An antibody Fv against a Bacteroidota acyl-CoA-binding protein

The binder covered a patch of a Bacteroidota acyl-CoA-binding protein where a loop rich in proline and hydrophobic residues runs into a helix. The structures and binding outcomes described here were estimated by computation, and none was measured in the laboratory.

Target sequence: MTIEEQFEIAKQKILTLEEKPGNETMLELYRFNKQAIVGDLNIDPPKMFDFVAAAKYNAWKSVTGMSREEAMSKYINLVETLTENKRKMY

Starting heavy and light chains: VH: QVQLVQSGSELKKPGASVKVSCKASGYTLTSHPINWVRQAPGQGLEWMGWIYAGIGLTTYAQGFTGRFVFSLDTSVSTAYLQISSLKAEDTAVYYCARALLERLSGKEPVFGMDVWGQGTTVTVSS VL: DIQMTQSPSTLSASVGDRVTITCRASQSISSYLAWYQQKPGKAPKLLIYKASTLQSGVPSRFSGSGSGTEFTLTISSLQPDDFATYYCQQLYNIYGTFGQGTKLEIK

Co-folded model of the target and the binder:
């Protein structure tokens, strides 16, 4: 199974969570997904008062230079952690 | 009355670390961003970045993404600036300042640094 | 990033003069600009925000104008207390860049 196939499976797995992850975890999923699909940050800095956009911008900027494969791997691992921890709580 | 009170002056050697505190009173620390501003001797104001505790957001200016760390402790209403691996060029006055965030009708908040700490002088000498 | 350039760097004036300080942005910042006054050994003090709104407690002889890329701070009749250094700051994006400052000196 290619890393691209594993990445697409992970994106489907995240939809199976019964509860939305916290904001910090959502930003981690966001940054790895953007880096994997788009690559390095390529948008202008957001307006000062748009704090949600600022958080996303800073998260994506923090992974500048990360390869597509590494970004996919980190996304996959994070999803596995989230779905594995939920199973263990039972 | 809204106040920001900073910790006292520091004399450090190159390679050491320093942690400057900025205690907020008269408002809830998490309701406004805290900015950090540097002023080297005889120089202008240099924006270092800001931290907004209410949403867990930290932004560093270019050139401040390494040895400089903003943090806060909401239980004591205090923001912190930590500088590691101090260099002589880190000698400066460091200010904390609250960003004004005024909710007027519409989506356009008003923004400015309306309350400043008194400044903390950090001197780095060999 | 957005660069802020003030002019002049130094301004000499007499009590009673009308003075104007200019701040230029490298790109449009709409009206998201603040002006500060700083005296030696003191923290800066907010004078004006959103280009033209006077901060509470600031004398009415101070005014600000402009939008887009060009902004002015005007002191209509200079007082002894106004000799200081003045800074503009853009607040348009998440990087709050300052201008380099304008020193206002007694002539």
């Amino acid at each position: 199974m290619t890393i691209e196939e594993q990445f697409e499976i992970a994106k489907q797995k995240i939809l199976t969570l019964e509860e939305k992850p916290g904001n910090e975890t959502m930003l981690e999923l966001y940054r790895f997904n953007k880096q994997a699909i788009v690559g390095d940050l390529n948008i202008d800095p957001p307006k000062m008062f748009d704090f949600v956009a600022a958080a996303k911008y800073n998260a994506w900027k923090s992974v500048t230079g990360m390869s597509r494969e590494e970004a996919m791997s980190k996304y996959i691992n994070l999803v596995e952690t989230l779905t594995e921890n939920k199973r263990k709580m039972y | 009355q809204v106040q920001l009170v900073q910790s006292g002056s520091e004399l450090k050697k190159p390679g050491a670390s320093v942690k400057v505190s900025c205690k907020a009173s008269g408002y809830t620390l998490t309701s406004h961003p805290i900015n950090w501003v540097r002023q080297a001797p005889g120089q202008g104001l240099e924006w270092m970045g800001w931290i907004y505790a209410g949403i867990g957001l930290t932004t560093y200016a270019q050139g401040f993404t390494g040895r400089f760390v903003f943090s806060l402790d909401t239980s004591v209403s205090t923001a912190y600036l930590q500088i590691s691996s101090l260099k002589a060029e880190d000698t400066a006055v460091y200010y904390c300042a609250r960003a004004l965030l005024e909710r007027l009708s519409g989506k356009e908040p008003v923004f400015g640094m309306d309350v400043w700490g008194q400044g903390t002088t950090v001197t780095v000498s060999s | 990033d957005i660069q802020m350039t003030q002019s002049p760097s130094t301004l000499s004036a007499s009590v009673g003069d009308r003075v104007t300080i200019t701040c230029r942005a490298s790109q449009s910042i709409s009206s998201y600009l603040a002006w500060y006054q700083q005296k030696p050994g003191k923290a800066p003090k907010l004078l004006i925000y959103k280009a033209s709104t006077l901060q509470s407690g600031v004398p009415s002889r101070f005014s600000g104008s402009g939008s887009g890329t060009e902004f002015t701070l005007t002191i209509s009749s200079l007082q002894p207390d106004d000799f200081a250094t003045y800074y503009c700051q853009q607040l348009y994006n998440i990087y709050g860049t300052f201008g380099q400052g304008t020193k206002l000196e007694i002539k």

Numbering runs sequentially along each chain, without an antibody numbering scheme. At the start, the heavy chain's CDR-H2 lay against the target helix carrying Phe51, Ala54 and Asn58. Its CDR-H3 met target Met48 and Phe49 in the loop, while the light chain's CDR-L3 followed target Pro45 to Met48 and reached Tyr57 and Lys61. Each mutant was built on the best design so far, called the reference, and compared with it.

1. The first mutant had alanine in place of heavy Leu57, which lay against target Phe51, Ala54 and Ala55, and histidine in place of light Asn93, which touched target Pro45. It came out behind in the prediction. The model found no reliable binding arrangement. Shortening the leucine may have removed useful hydrophobic contact, but either mutation could have been responsible.

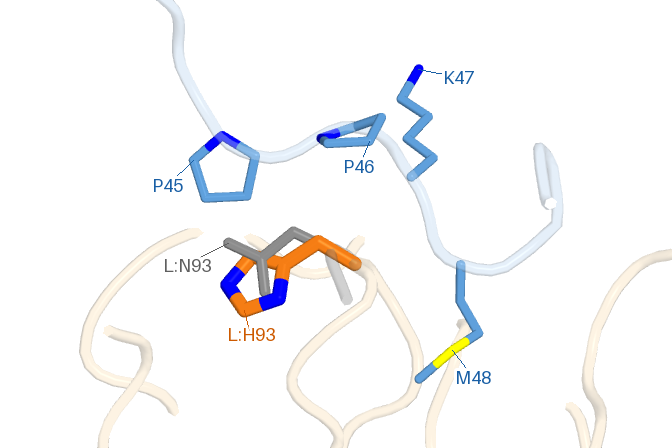
Histidine in place of light Asn93 near target Pro45 to Met48, with the old side chain gray, the new one orange and target residues blue. The close-ups each come from a single predicted structure, whose polar contacts are dashed; the description keeps to bonds found in a majority of the models.

2. Valine went in place of heavy Glu108, a CDR-H3 residue with no consistent target contact. Predicted affinity was lower, and the complex could not be modelled with confidence. The contacts did not explain why.

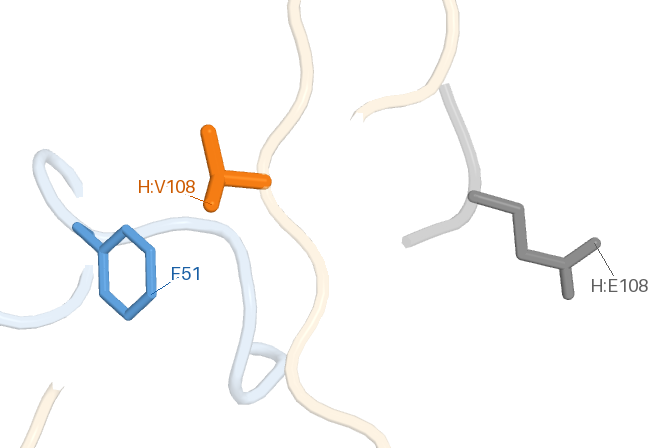
Valine in place of heavy Glu108, laid onto the earlier design's pose, with target Phe51.

3. This mutant carried serine in place of heavy Ile55, which rested on target Phe51 from CDR-H2. By the model, it was less likely to bind. Its placement was uncertain, perhaps because a small polar side chain cannot cover an aromatic ring as isoleucine does.

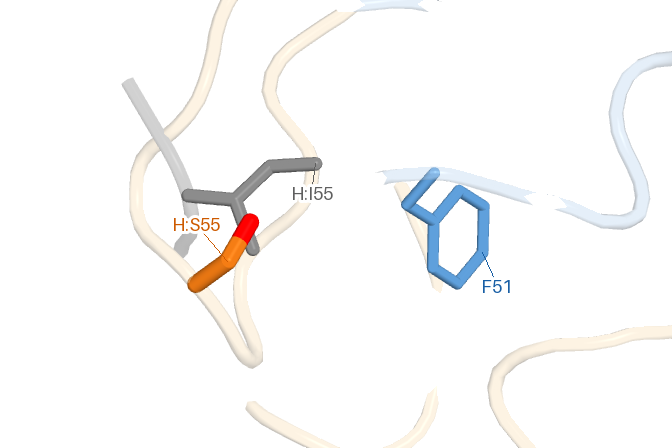
Serine in place of heavy Ile55, with target Phe51.

4. Phenylalanine in place of heavy Lys107, which only grazed target Phe49, was paired with arginine in place of light Asn93, the neighbor of target Pro45. The pair was expected to reduce affinity. No dependable pose emerged. Arginine might sit poorly near target Lys47, but its effect could not be separated from the phenylalanine's.

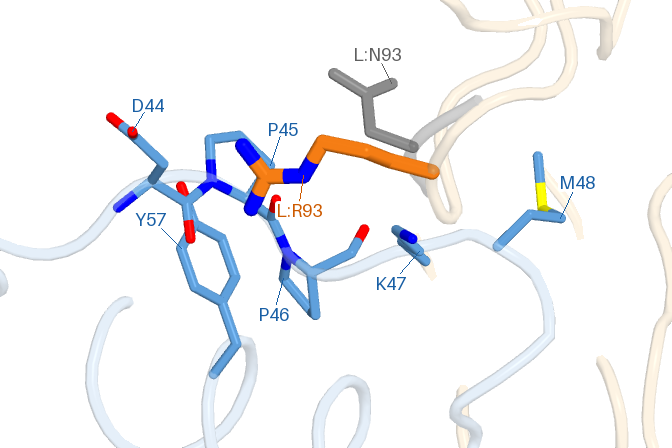
Arginine in place of light Asn93, laid onto the earlier design's pose, with target Asp44 to Met48 and Tyr57.

5. Isoleucine was put in place of both light Tyr92 and light Asn93. The tyrosine lay against target Lys47 and shared a backbone hydrogen bond with target Met48, while the asparagine touched target Pro45. The mutant fell behind in the prediction and had no well-defined pose. Adjacent beta-branched residues may have distorted the CDR-L3 backbone that pairs with the target loop.

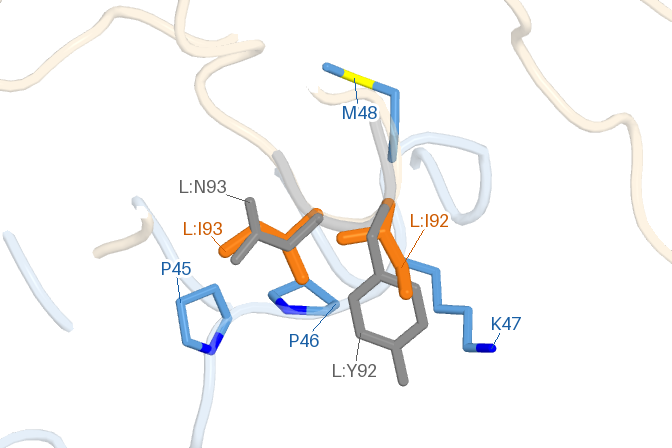
Isoleucine in place of light Tyr92 and Asn93, with target Pro45 to Met48.

6. Next came alanine in place of heavy Pro33, a CDR-H1 residue in faint contact with target Phe51. Predicted affinity dropped, and the model could not settle on a pose. Since proline restricts the backbone, its contribution may have been to hold the loop in shape.

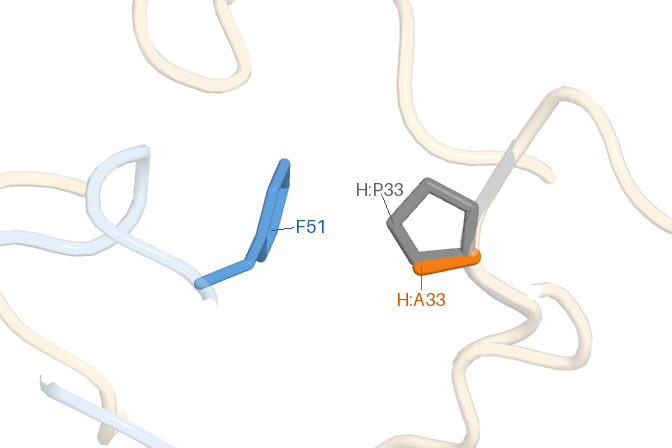
Alanine in place of heavy Pro33, laid onto the earlier design's pose, with target Phe51.

7. Glutamate was tried in place of heavy Tyr52, whose side chain lay against target Phe51 from CDR-H2. The model rated this mutant less likely to bind and gave it no trustworthy placement. A carboxylate is probably a poor partner for a phenyl ring, and costly to shield from water.

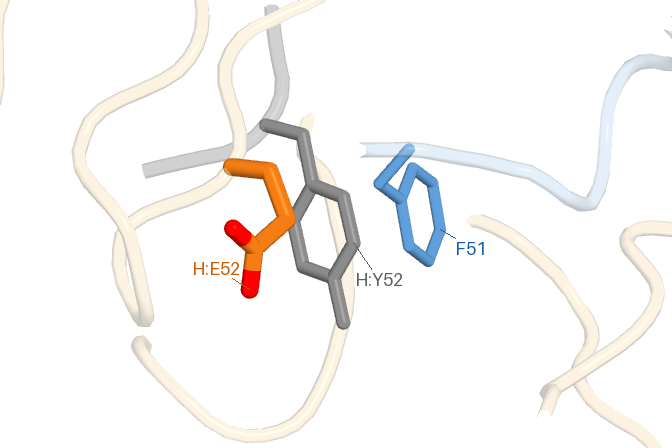
Glutamate in place of heavy Tyr52, with target Phe51.

8. This mutant combined lysine in place of heavy Tyr52 with methionine in place of heavy Leu57. Both original residues touched target Phe51, and the leucine also covered target Ala54 and Ala55. Predicted affinity was about the same, so the reference stayed. Both new side chains met Phe51, but methionine missed the alanines. Heavy Trp50 gained target Ala54, and heavy Ile55 moved from Phe51 to target Asn23 and Glu24. Gains and losses may have cancelled.

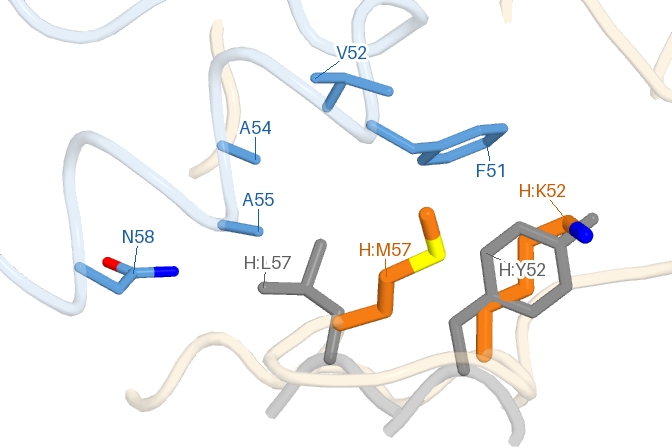
Lysine in place of heavy Tyr52 and methionine in place of heavy Leu57, with target Phe51, Ala54, Ala55 and Asn58.

9. Serine went in place of heavy Thr58, whose backbone hydrogen-bonded to target Asn58, and isoleucine in place of heavy Phe111, which lay against target Met48. Together they were expected to reduce affinity, and the pose became unreliable. Serine can make the same backbone bond, so the lost aromatic ring was a plausible cause, though neither mutation was tested alone.

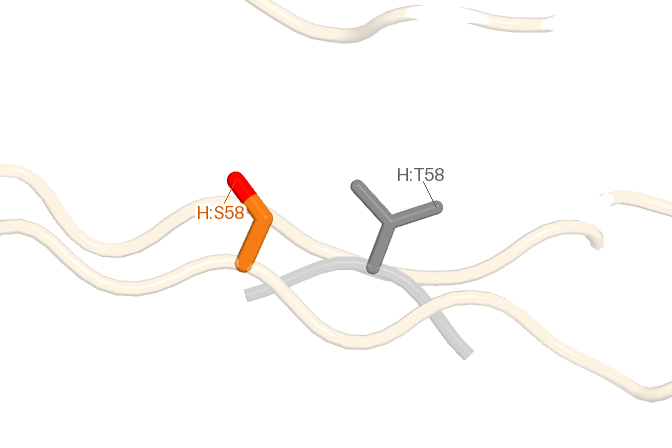
Serine in place of heavy Thr58, with no target residue close enough to be drawn.

10. Valine in place of heavy Ile55, which rested on target Phe51, accompanied tyrosine in place of light Gly96, which brushed target Met48. This mutant came out behind in the prediction, without a convincing pose. Valine may have been too short, or tyrosine too bulky for a site that had held no side chain.

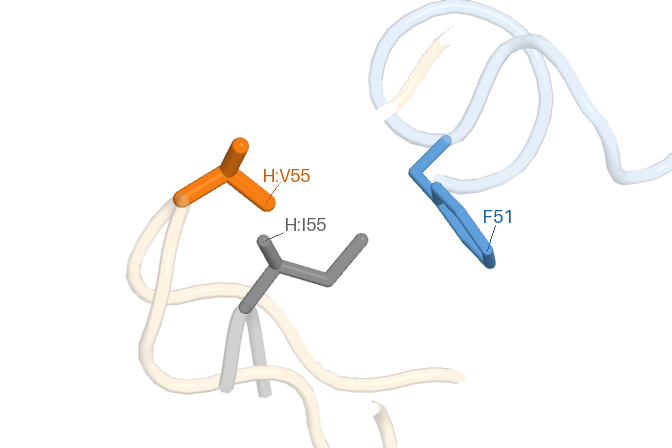
Valine in place of heavy Ile55, with target Phe51.

11. The light chain received isoleucine in place of Tyr32 and tyrosine in place of Leu91. The originals made only glancing contact with target Phe49 and Met48, respectively. By the model, binding was less likely, and the arrangement was left unresolved. Such marginal contacts explained little, although the mutations could have disturbed how CDR-L1 and CDR-L3 fit together.

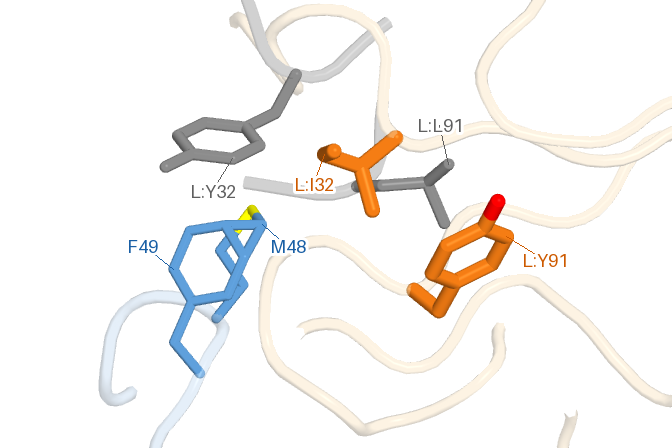
Isoleucine in place of light Tyr32 and tyrosine in place of light Leu91, with target Met48 and Phe49.

12. Lysine in place of heavy Tyr52, a contact of target Phe51, was now tested alone. It came out ahead in the prediction, and this mutant became the reference. Lysine still lay against Phe51, heavy Trp50 gained target Ala54, and heavy Ile55 left Phe51 for target Glu24 and Leu27. A flexible chain with a positive tip may suit the ring better than glutamate did, while letting CDR-H2 settle differently. The comparison also suggested that the methionine in mutant 8 had offset this benefit.

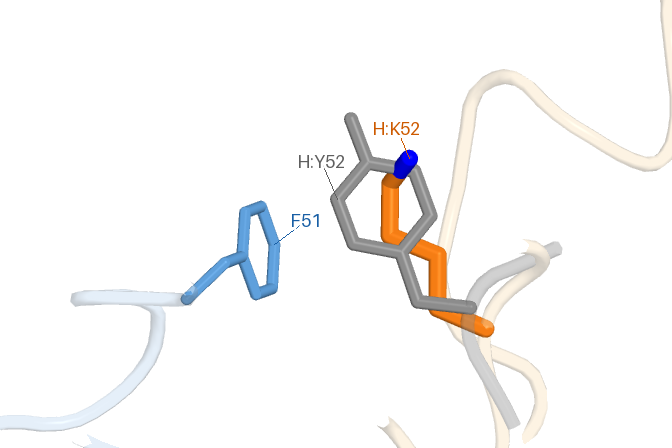
Lysine in place of heavy Tyr52, with target Phe51.

13. Tyrosine was introduced in place of heavy Leu101, a CDR-H3 residue that only skimmed target Phe49. Predicted affinity was essentially unchanged, and the mutation was not kept. The new ring touched both target Phe49 and Phe51, but added aromatic contact was evidently not enough by itself.

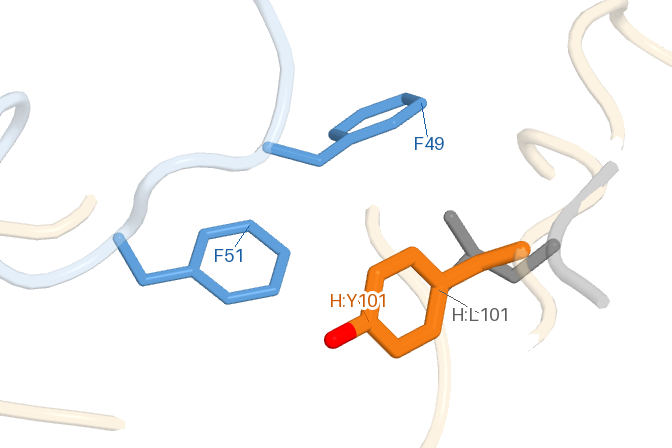
Tyrosine in place of heavy Leu101, with target Phe49 and Phe51.

14. Tyrosine in place of heavy Leu101, at the edge of target Phe49, returned alongside asparagine in place of heavy His32, which had no lasting target contact. The combination was expected to enhance affinity, and both mutations entered the reference. Tyrosine lay against Phe49, while asparagine made no steady contact. Because tyrosine alone had been neutral, asparagine appeared to help indirectly, perhaps by adjusting CDR-H1 beside CDR-H3. Whether it needed the tyrosine was untested.

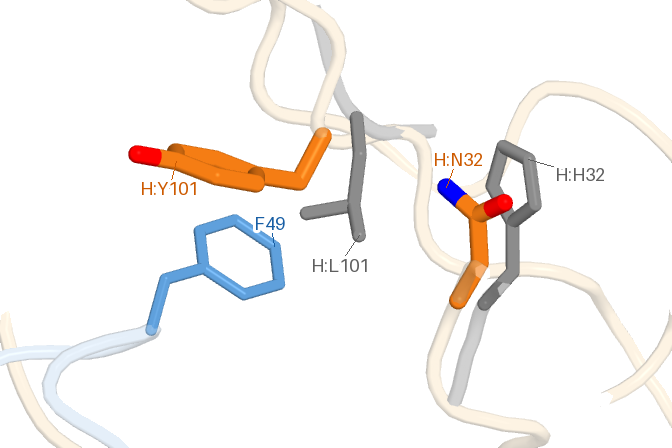
Asparagine in place of heavy His32 and tyrosine in place of heavy Leu101, with target Phe49.

15. Methionine went in place of heavy Ile34, a CDR-H1 residue with no persistent target contact. Predicted affinity was lower. Methionine also stayed off the target, but heavy Pro33, Ala99 and Tyr101 lost their contact with target Phe49, while heavy Trp50 and Val110 picked up target Met48. The isoleucine probably supported the loops around Phe49 from beneath.

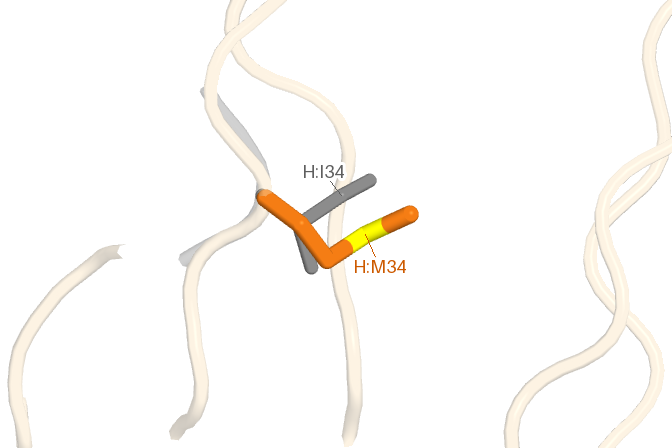
Methionine in place of heavy Ile34, with no target residue close enough to be drawn.

16. This mutant had tryptophan in place of heavy Phe111, which by now lay against target Phe49, and alanine in place of light Gly96, which lightly touched target Met48. It came out level in the prediction, leaving the reference unchanged. Tryptophan reached both Met48 and Phe49, and alanine remained marginal. The extra bulk seemed to be accommodated without net benefit.

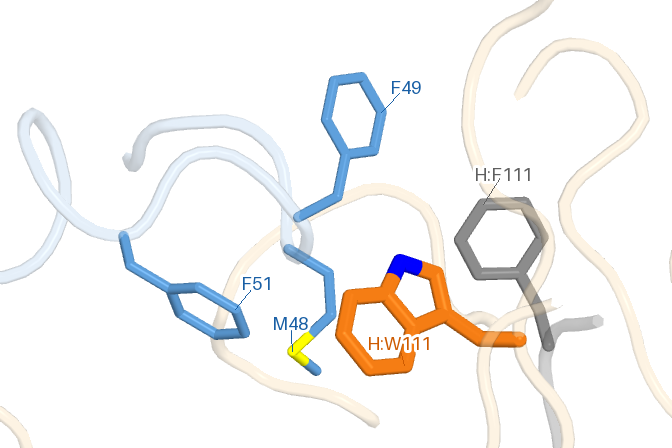
Tryptophan in place of heavy Phe111, with target Met48, Phe49 and Phe51.

17. Valine in place of heavy Glu108 was combined with alanine in place of heavy Pro109. Neither original residue held a steady target contact in the reference. By the model, this mutant was more likely to bind, and it became the reference. Heavy Val108 and Val110 now lay against target Phe49, heavy Arg103 hydrogen-bonded to that residue's backbone, and heavy Phe111 let go of it. Alanine made no steady contact. Since the same valine had fared worse in mutant 2, removing proline may have freed CDR-H3 to use it, though the intervening mutations could also have mattered.

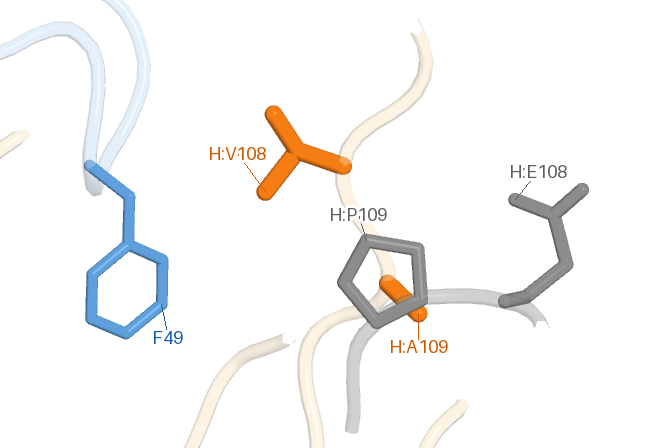
Valine in place of heavy Glu108 and alanine in place of heavy Pro109, with target Phe49 and the old binder laid onto the new pose.

Mutant 17 was the best design overall. It came out far ahead of the start in the prediction, although its modelled interface was only moderately confident. Its heavy chain carried Asn32, Lys52, Tyr101, Val108 and Ala109, and its light chain was unchanged.

Final sequences: VH: QVQLVQSGSELKKPGASVKVSCKASGYTLTSNPINWVRQAPGQGLEWMGWIKAGIGLTTYAQGFTGRFVFSLDTSVSTAYLQISSLKAEDTAVYYCARALYERLSGKVAVFGMDVWGQGTTVTVSS VL: DIQMTQSPSTLSASVGDRVTITCRASQSISSYLAWYQQKPGKAPKLLIYKASTLQSGVPSRFSGSGSGTEFTLTISSLQPDDFATYYCQQLYNIYGTFGQGTKLEIK

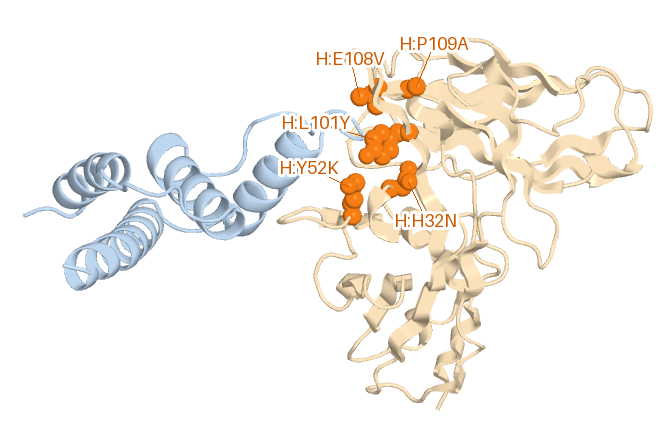
The whole final complex, with the target pale blue, the binder pale orange and side chains that differ from the start as orange spheres.

The predictions favored a binder that surrounds target Phe49 and Phe51 with mostly nonpolar surface. Around Phe49, that meant heavy Pro33, Ala99, Tyr101, Val108 and Val110, with heavy Arg103 bonding to the target backbone. Around Phe51, it meant heavy Pro33, Trp50, Leu57 and Tyr101, plus a long, positively charged lysine at heavy position 52. A sizeable hydrophobic residue at heavy position 55 reached target Asn23, Glu24 and Leu27.

Polar contacts completed the interface. The backbones of heavy Gly56 and Thr58, together with heavy Thr59, hydrogen-bonded to target Asn58. Light Tyr92 and Ile94 paired with the backbone of target Met48 and Pro46, and light Tyr95 bonded to target Lys61.

The predictions argued against glutamate at heavy position 52, shrinking heavy Ile55 or Leu57, and replacing heavy Pro33 or Ile34. They also favored leaving CDR-L3 alone, though its mutations were only tested in pairs. Larger aromatic side chains brought no predicted gain by themselves, whereas the favored CDR-H3 contacts came with neighboring mutations that probably reshaped the loops.